Reshaping a nanobody against a GIY-YIG protein from Dickeya

Our target was a GIY-YIG domain-containing protein from Dickeya, or possibly a single domain of it.

Target sequence: MCKKAKFQPWINLTKRQDIAEKHLQGVYMIAMGDTAPADCHITNKSIIYIGETTNQTLGKRIRQFAVSAFNEKPGHSGGNTFRKNNKEEFGNVPETMLWVSVCPIPIDGICASAYIRYLERRQILKFVRAHDKLPRCNRK

Starting nanobody: DVQLQASGGGSVQAGGSLRLSCVASQNILDFLSMGWYRQVPGSQRERVALIAGSRPNYAGSVEGRFTISRDNAKNSIYLQMNNLKPEDSAVYYCRALDVYEYWGQGTQVTVSS

Predicted starting complex, target first:
Amino acid sequence: MCKKAKFQPWINLTKRQDIAEKHLQGVYMIAMGDTAPADCHITNKSIIYIGETTNQTLGKRIRQFAVSAFNEKPGHSGGNTFRKNNKEEFGNVPETMLWVSVCPIPIDGICASAYIRYLERRQILKFVRAHDKLPRCNRK
Amino acid sequence: DVQLQASGGGSVQAGGSLRLSCVASQNILDFLSMGWYRQVPGSQRERVALIAGSRPNYAGSVEGRFTISRDNAKNSIYLQMNNLKPEDSAVYYCRALDVYEYWGQGTQVTVSS
């Protein structure tokens, strides 16, 4: 049992192939800025999306985010929301302004899916308790 | 809790220039983006220029004439407006975005023929 979520150092979204343990399932977060955020705290205001994957690897799911965000492929709801917000609110920023941090969960079986979904909801709750708002690209 | 103070509006003749300023009450590095919108009576506010990090984005009608810039030490953004046209006349609003959306008070820009 993981006692707390441990997010890895930020990696630029364009270098997502370099994510350690991307073959695992787990939770991830996306941030926006010229440089990586100074810390990996879930309450960082630069975080625009918190997500999970229980049916695919982190690497595959994060690629789906990037493709939906920048290449108009409908496969990732957070990426679709980012694409809309990028046109309307952010100013058409390039993929090089996005950063990803993963929390891989090396647990197999039926309990892994339930745990990962609980963990993602707990991270979103922490963000909402800190800011009284969802991350800008989360709809729920 | 976040305050944006816009200034620099005024009246100029066509072809003239103005520089708008917007000072934020907090570190502007904490915003996802900042920028300028404008509104004429009877219309919706329209995007003029946004800046996210160091990357500007402009509406097509102002590209090449307007420049948005940022001064992190002064917690400010600016809009340099050159070669102004009568259709640029509007109330200009500063906007900042994080998990919330913040608007400054408008500043009137009037461009005469």

The site included the target's strand residues M32 and I48, helix residues F127 and H131, the stretch from K87 to M97, and loop residues such as D34, K45, K133 and R136. Numbering runs sequentially along each chain and follows no antibody scheme. Nothing here was measured; every structure and outcome was computed. Each mutant was built on the best design so far, the incumbent, and compared with it.

We began in the nanobody's CDR1 with L32N, which was computed to be favorable. The leucine had rested against the target's M32, S46 and I48. Asparagine gave up I48 but hydrogen-bonded to the backbone of M32 and S46, suggesting that a small amide could exploit exposed main chain here. Elsewhere, the binder's R70 gained a salt bridge to target D34. This mutant became the incumbent.

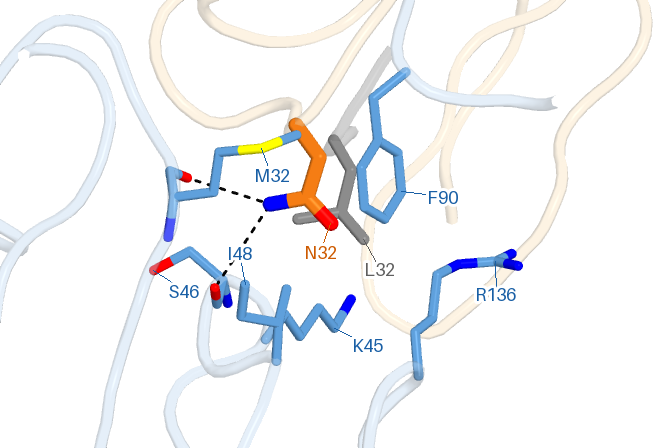
L32N near target M32, S46 and I48, with the old side chain in gray, the new one in orange and target residues in blue. Only one of the repeated predictions is pictured each time, with dashes for its possible hydrogen bonds; a bond that most other predictions lack is treated as absent in the text.

Next came L50V in CDR2 with L97F and V99E in CDR3, and predicted binding was far weaker. The binder's L50 had touched target G91, its L97 had met F90 and R136, and its V99 had lain against K45, F127, H131 and K133. A charge beside F127 or a bulky ring beside F90 may have fitted poorly, but no reliable complex emerged to separate the causes.

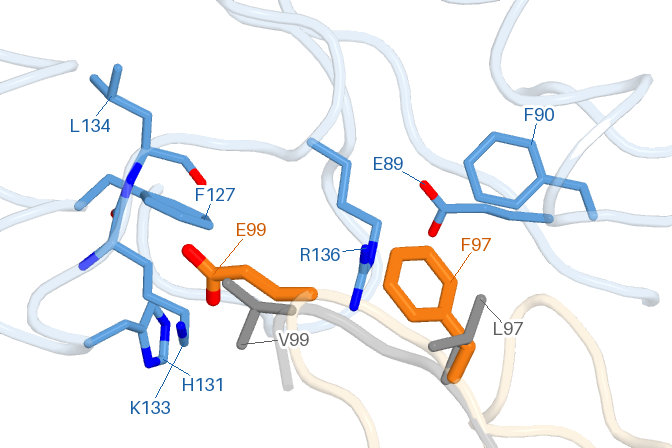
V99E and L97F laid onto the incumbent's pose, near target F90, F127, H131 and R136.

V99P on its own was computed to be strongly unfavorable. The valine had shared a backbone-to-backbone hydrogen bond with target K45, and proline both lacks an amide hydrogen and restricts the loop. That may have mattered in this particular background, although the mutant could not be placed with confidence.

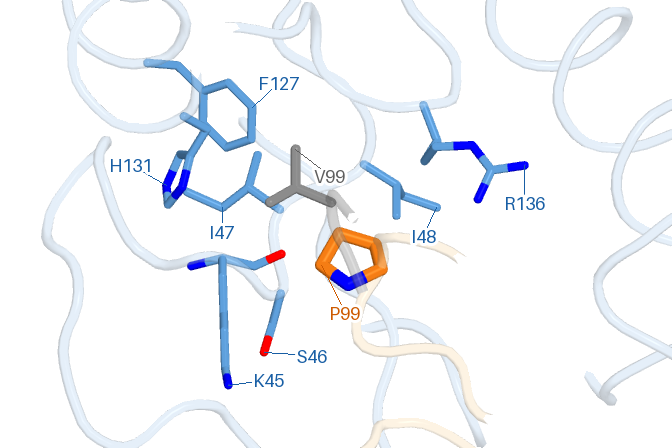
V99P beside target K45, F127 and H131.

With N32G, L50Y and L97G together, predicted binding was again much weaker. The glycines removed the side chains that had reached the target's M32 and S46 and its F90 and R136, while tyrosine added bulk near G91. Lost contact and looser loops were plausible causes, but the binding mode was too uncertain to tell.

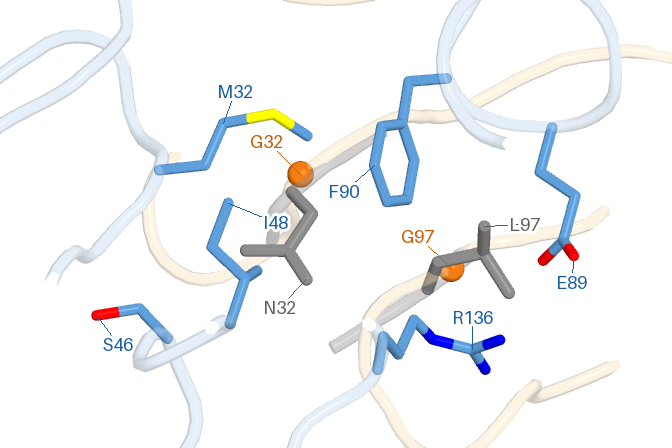
N32G and L97G overlaid on the incumbent's pose, with target M32, S46, F90 and R136.

The combination of F31L, S33R and Y100M was computed to be highly unfavorable. The binder's F31 had made no steady target contact, its S33 had sat against F90 and bonded to that residue's backbone, and its Y100 had engaged K45, H131, K133 and R136. Arginine might have crowded F90, though without a trustworthy structure no single substitution could be blamed.

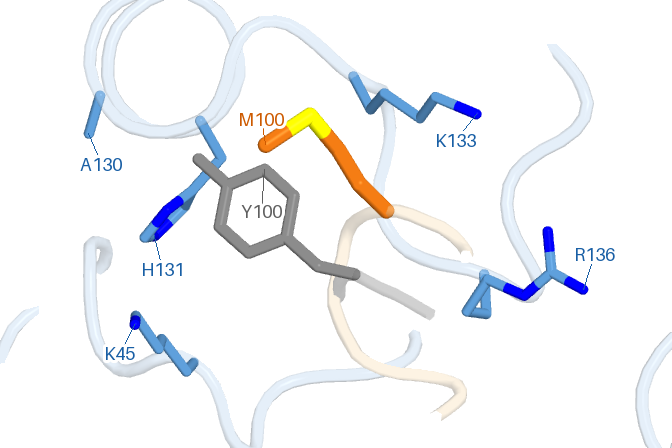
Y100M among target K45, H131, K133 and R136.

R55H, in CDR2, left predicted binding essentially unchanged. Arginine had hydrogen-bonded to the backbone of target N92 and leaned on P94. Histidine lost that bond, kept P94 and added the target's M97, apparently an even trade. The incumbent stayed.

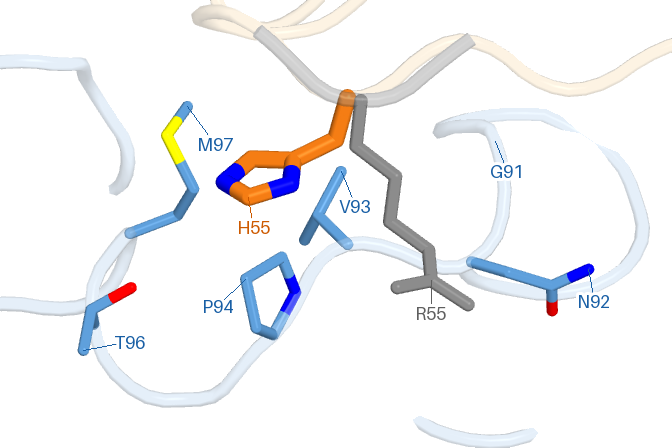
R55H next to target N92, P94 and M97.

For L29H, N32E and R55W, predicted binding was far weaker. The binder's H29 only grazed target T35, where leucine had contacted D34. Its E32 formed a salt bridge with R136 but lost the hydrogen bonds to the M32 and S46 backbone, and its W55 kept P94 without the bond to N92. Contacts from CDR3 to target K45 also slipped. A new salt bridge, then, was no guarantee of a better overall fit.

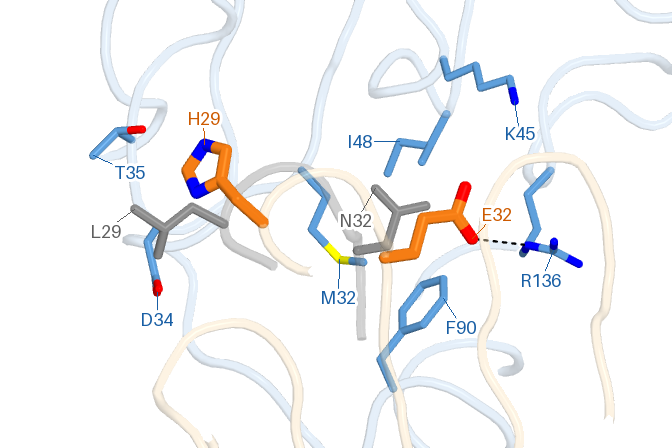
N32E and L29H with target M32, D34, T35 and R136.

D98P, in CDR3, was computed to be very unfavorable. The aspartate had lain against target K45, and its backbone had hydrogen-bonded to R136. Proline removed a negative charge from these basic surroundings and constrained the main chain. Either could have been responsible, since no dependable complex was found.

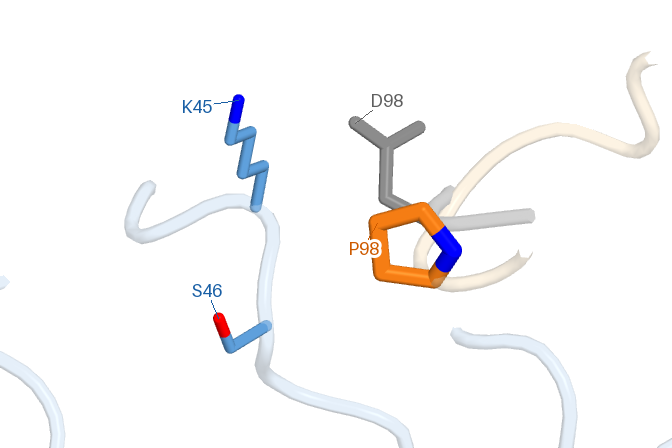
D98P near target K45 and S46.

Pairing S33V with R55H made predicted binding stronger. Valine surrendered serine's hydrogen bond to the backbone of target F90 but kept the contact with a nonpolar side chain, a natural partner for phenylalanine. H55 again met the target's P94 and M97, and the binder's R95 gained a salt bridge to E89. Because R55H alone had been neutral, the gain pointed to S33V, by itself or in concert with histidine. Both were carried into the new incumbent.

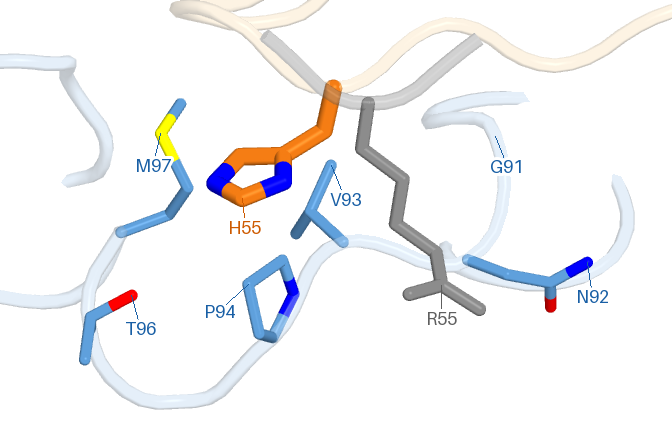
R55H with target G91, N92, P94 and M97.

V33L, G53N and Y100P were together computed to be strongly unfavorable. Leucine enlarged the side chain facing target F90, asparagine replaced a glycine that just brushed the target's D34 and M97, and proline displaced the tyrosine lying along K45, H131 and K133. Crowding or backbone strain was conceivable, but the mutant's placement remained unresolved.

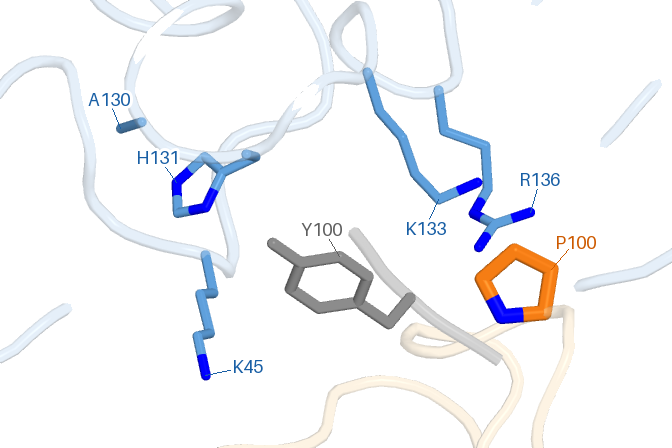
Y100P laid onto the incumbent's pose, near target K45, H131 and K133.

Predicted binding was also much weaker with V99S and Y100L. Serine touched only target F127 and leucine only K133. The pair's contacts with K45 and H131 disappeared, as did their hydrogen bonds to K45, H131 and R136. This part of CDR3 seemed to have lost much of its grip, though the two effects could not be separated.

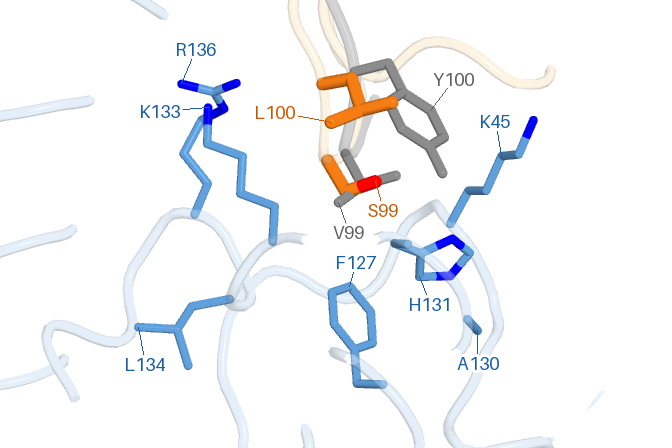
V99S and Y100L among target K45, F127, H131 and K133.

Y100N alone made no appreciable difference to predicted binding. Asparagine gave up tyrosine's contacts with target K45 and H131, but hydrogen-bonded to K133 and kept the backbone bond to R136. The aromatic ring thus appeared dispensable when a polar side chain took its place. The incumbent kept its tyrosine.

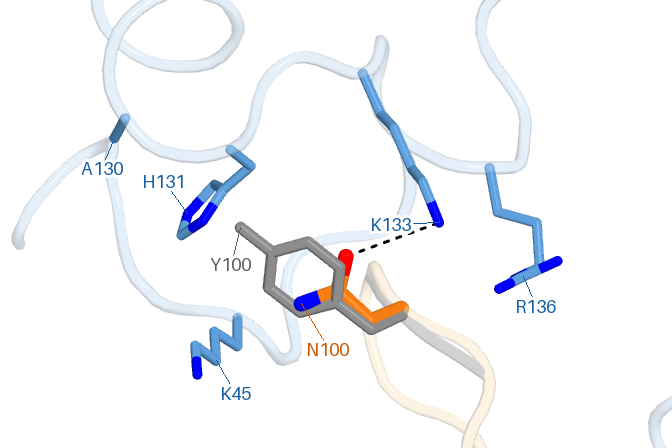
Y100N beside target H131, K133 and R136.

The mutant carrying N32L, V99P and Y100N was computed to be favorable. The restored leucine traded asparagine's hydrogen bonds for packing against the target's M32, S46, I48 and R136. Proline lost the backbone bond to K45, yet still nestled against K45, F127 and H131 and retained the backbone bond to R136. N100 bonded to the H131 backbone and touched K133.

Recall that V99P had been very costly in an earlier background, Y100N had been neutral, and N32L reversed an earlier gain. The contacts did not fully explain this turnaround, which suggested that the substitutions depended on their surroundings. All three entered the incumbent, with the credit belonging to the set.

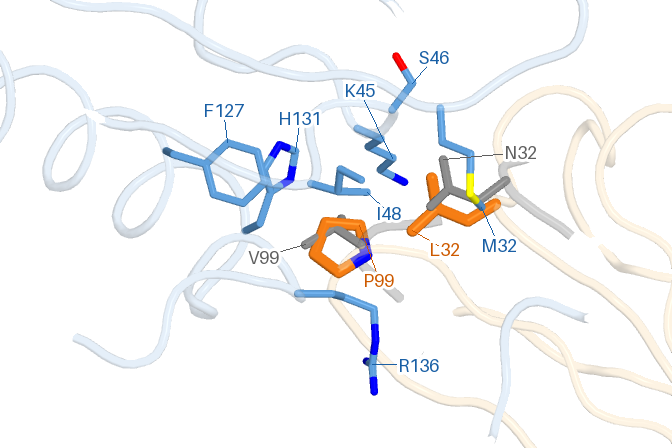
V99P and N32L with target M32, I48, K45, F127 and H131.

With A52T, in CDR2, predicted binding stayed about level. Alanine had only skimmed the target's D34, F90, V93 and M97. Threonine packed against target M32 and V93 and hydrogen-bonded to the F90 backbone, but these closer contacts brought no clear benefit, and alanine was retained.

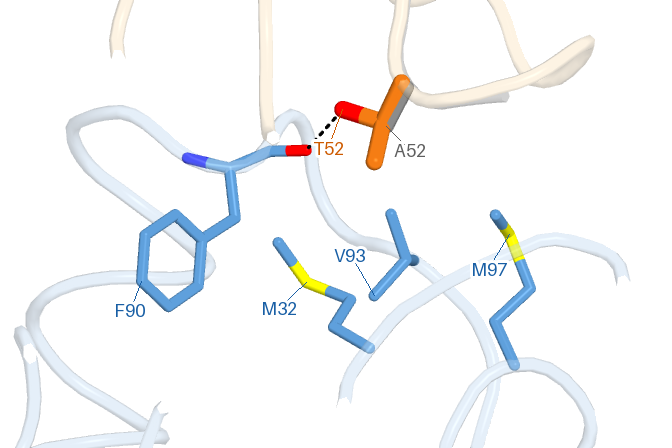
A52T near target M32, F90, V93 and M97.

G53E with L97V was computed to be markedly unfavorable. Glutamate reached the target's G33 and D34 and bonded to the D34 backbone, but it also placed two negative charges close together. The shorter valine kept R136 while losing E89 and F90. Repulsion and lost packing may both have contributed.

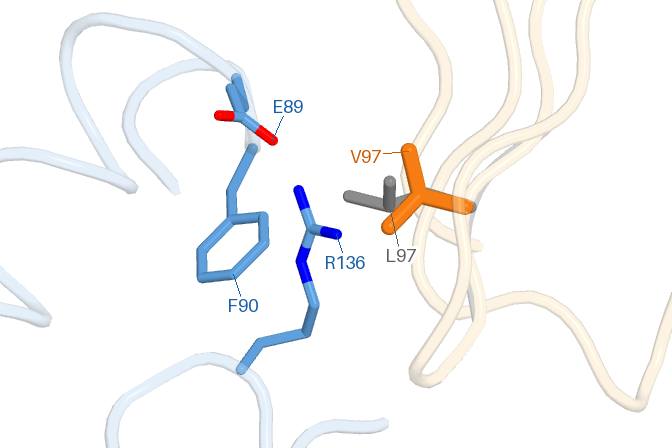
L97V with target E89, F90 and R136.

The best design overall was therefore the incumbent that emerged from N32L, V99P and Y100N. It differed from the start by S33V, R55H, V99P and Y100N, its modelled interface was confident, and its predicted binding was far stronger.

Final nanobody: DVQLQASGGGSVQAGGSLRLSCVASQNILDFLVMGWYRQVPGSQRERVALIAGSHPNYAGSVEGRFTISRDNAKNSIYLQMNNLKPEDSAVYYCRALDPNEYWGQGTQVTVSS

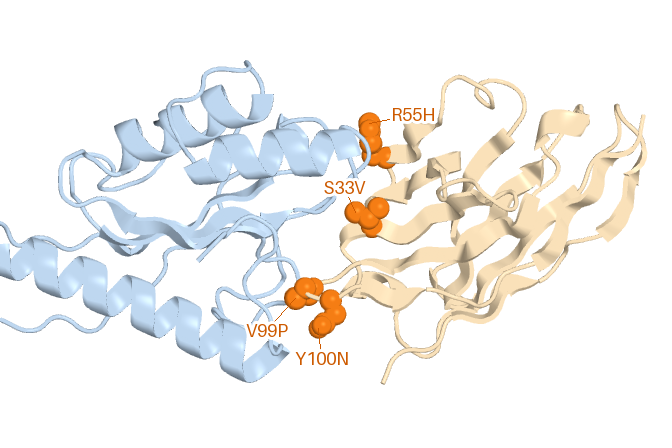
The whole final complex, with the target in pale blue, the binder in pale orange and side chains that differ from the start as orange spheres.

So what did this target want? The predictions favored a nonpolar core, with binder V33 and L97 against target F90 and binder L32 against M32 and I48, although asparagine also served at 32 in an earlier background. At binder position 99 they favored a compact nonpolar side chain against F127 and H131, either valine or, in the right context, proline. Position 100 accepted tyrosine or asparagine, both able to hydrogen-bond near H131 and K133. Around that core, binder D98 paired with target K45, R95 paired with E89, and H55 lay against P94 and M97.

The clearest thing to avoid was proline at binder position 98. With less certainty, since these substitutions came in groups, the predictions disfavored an acid at 53 facing target D34, resizing L50 or L97, side chains larger than valine at 33, and polar ones at 99. Above all, they favored judging each substitution in the background where it would be used.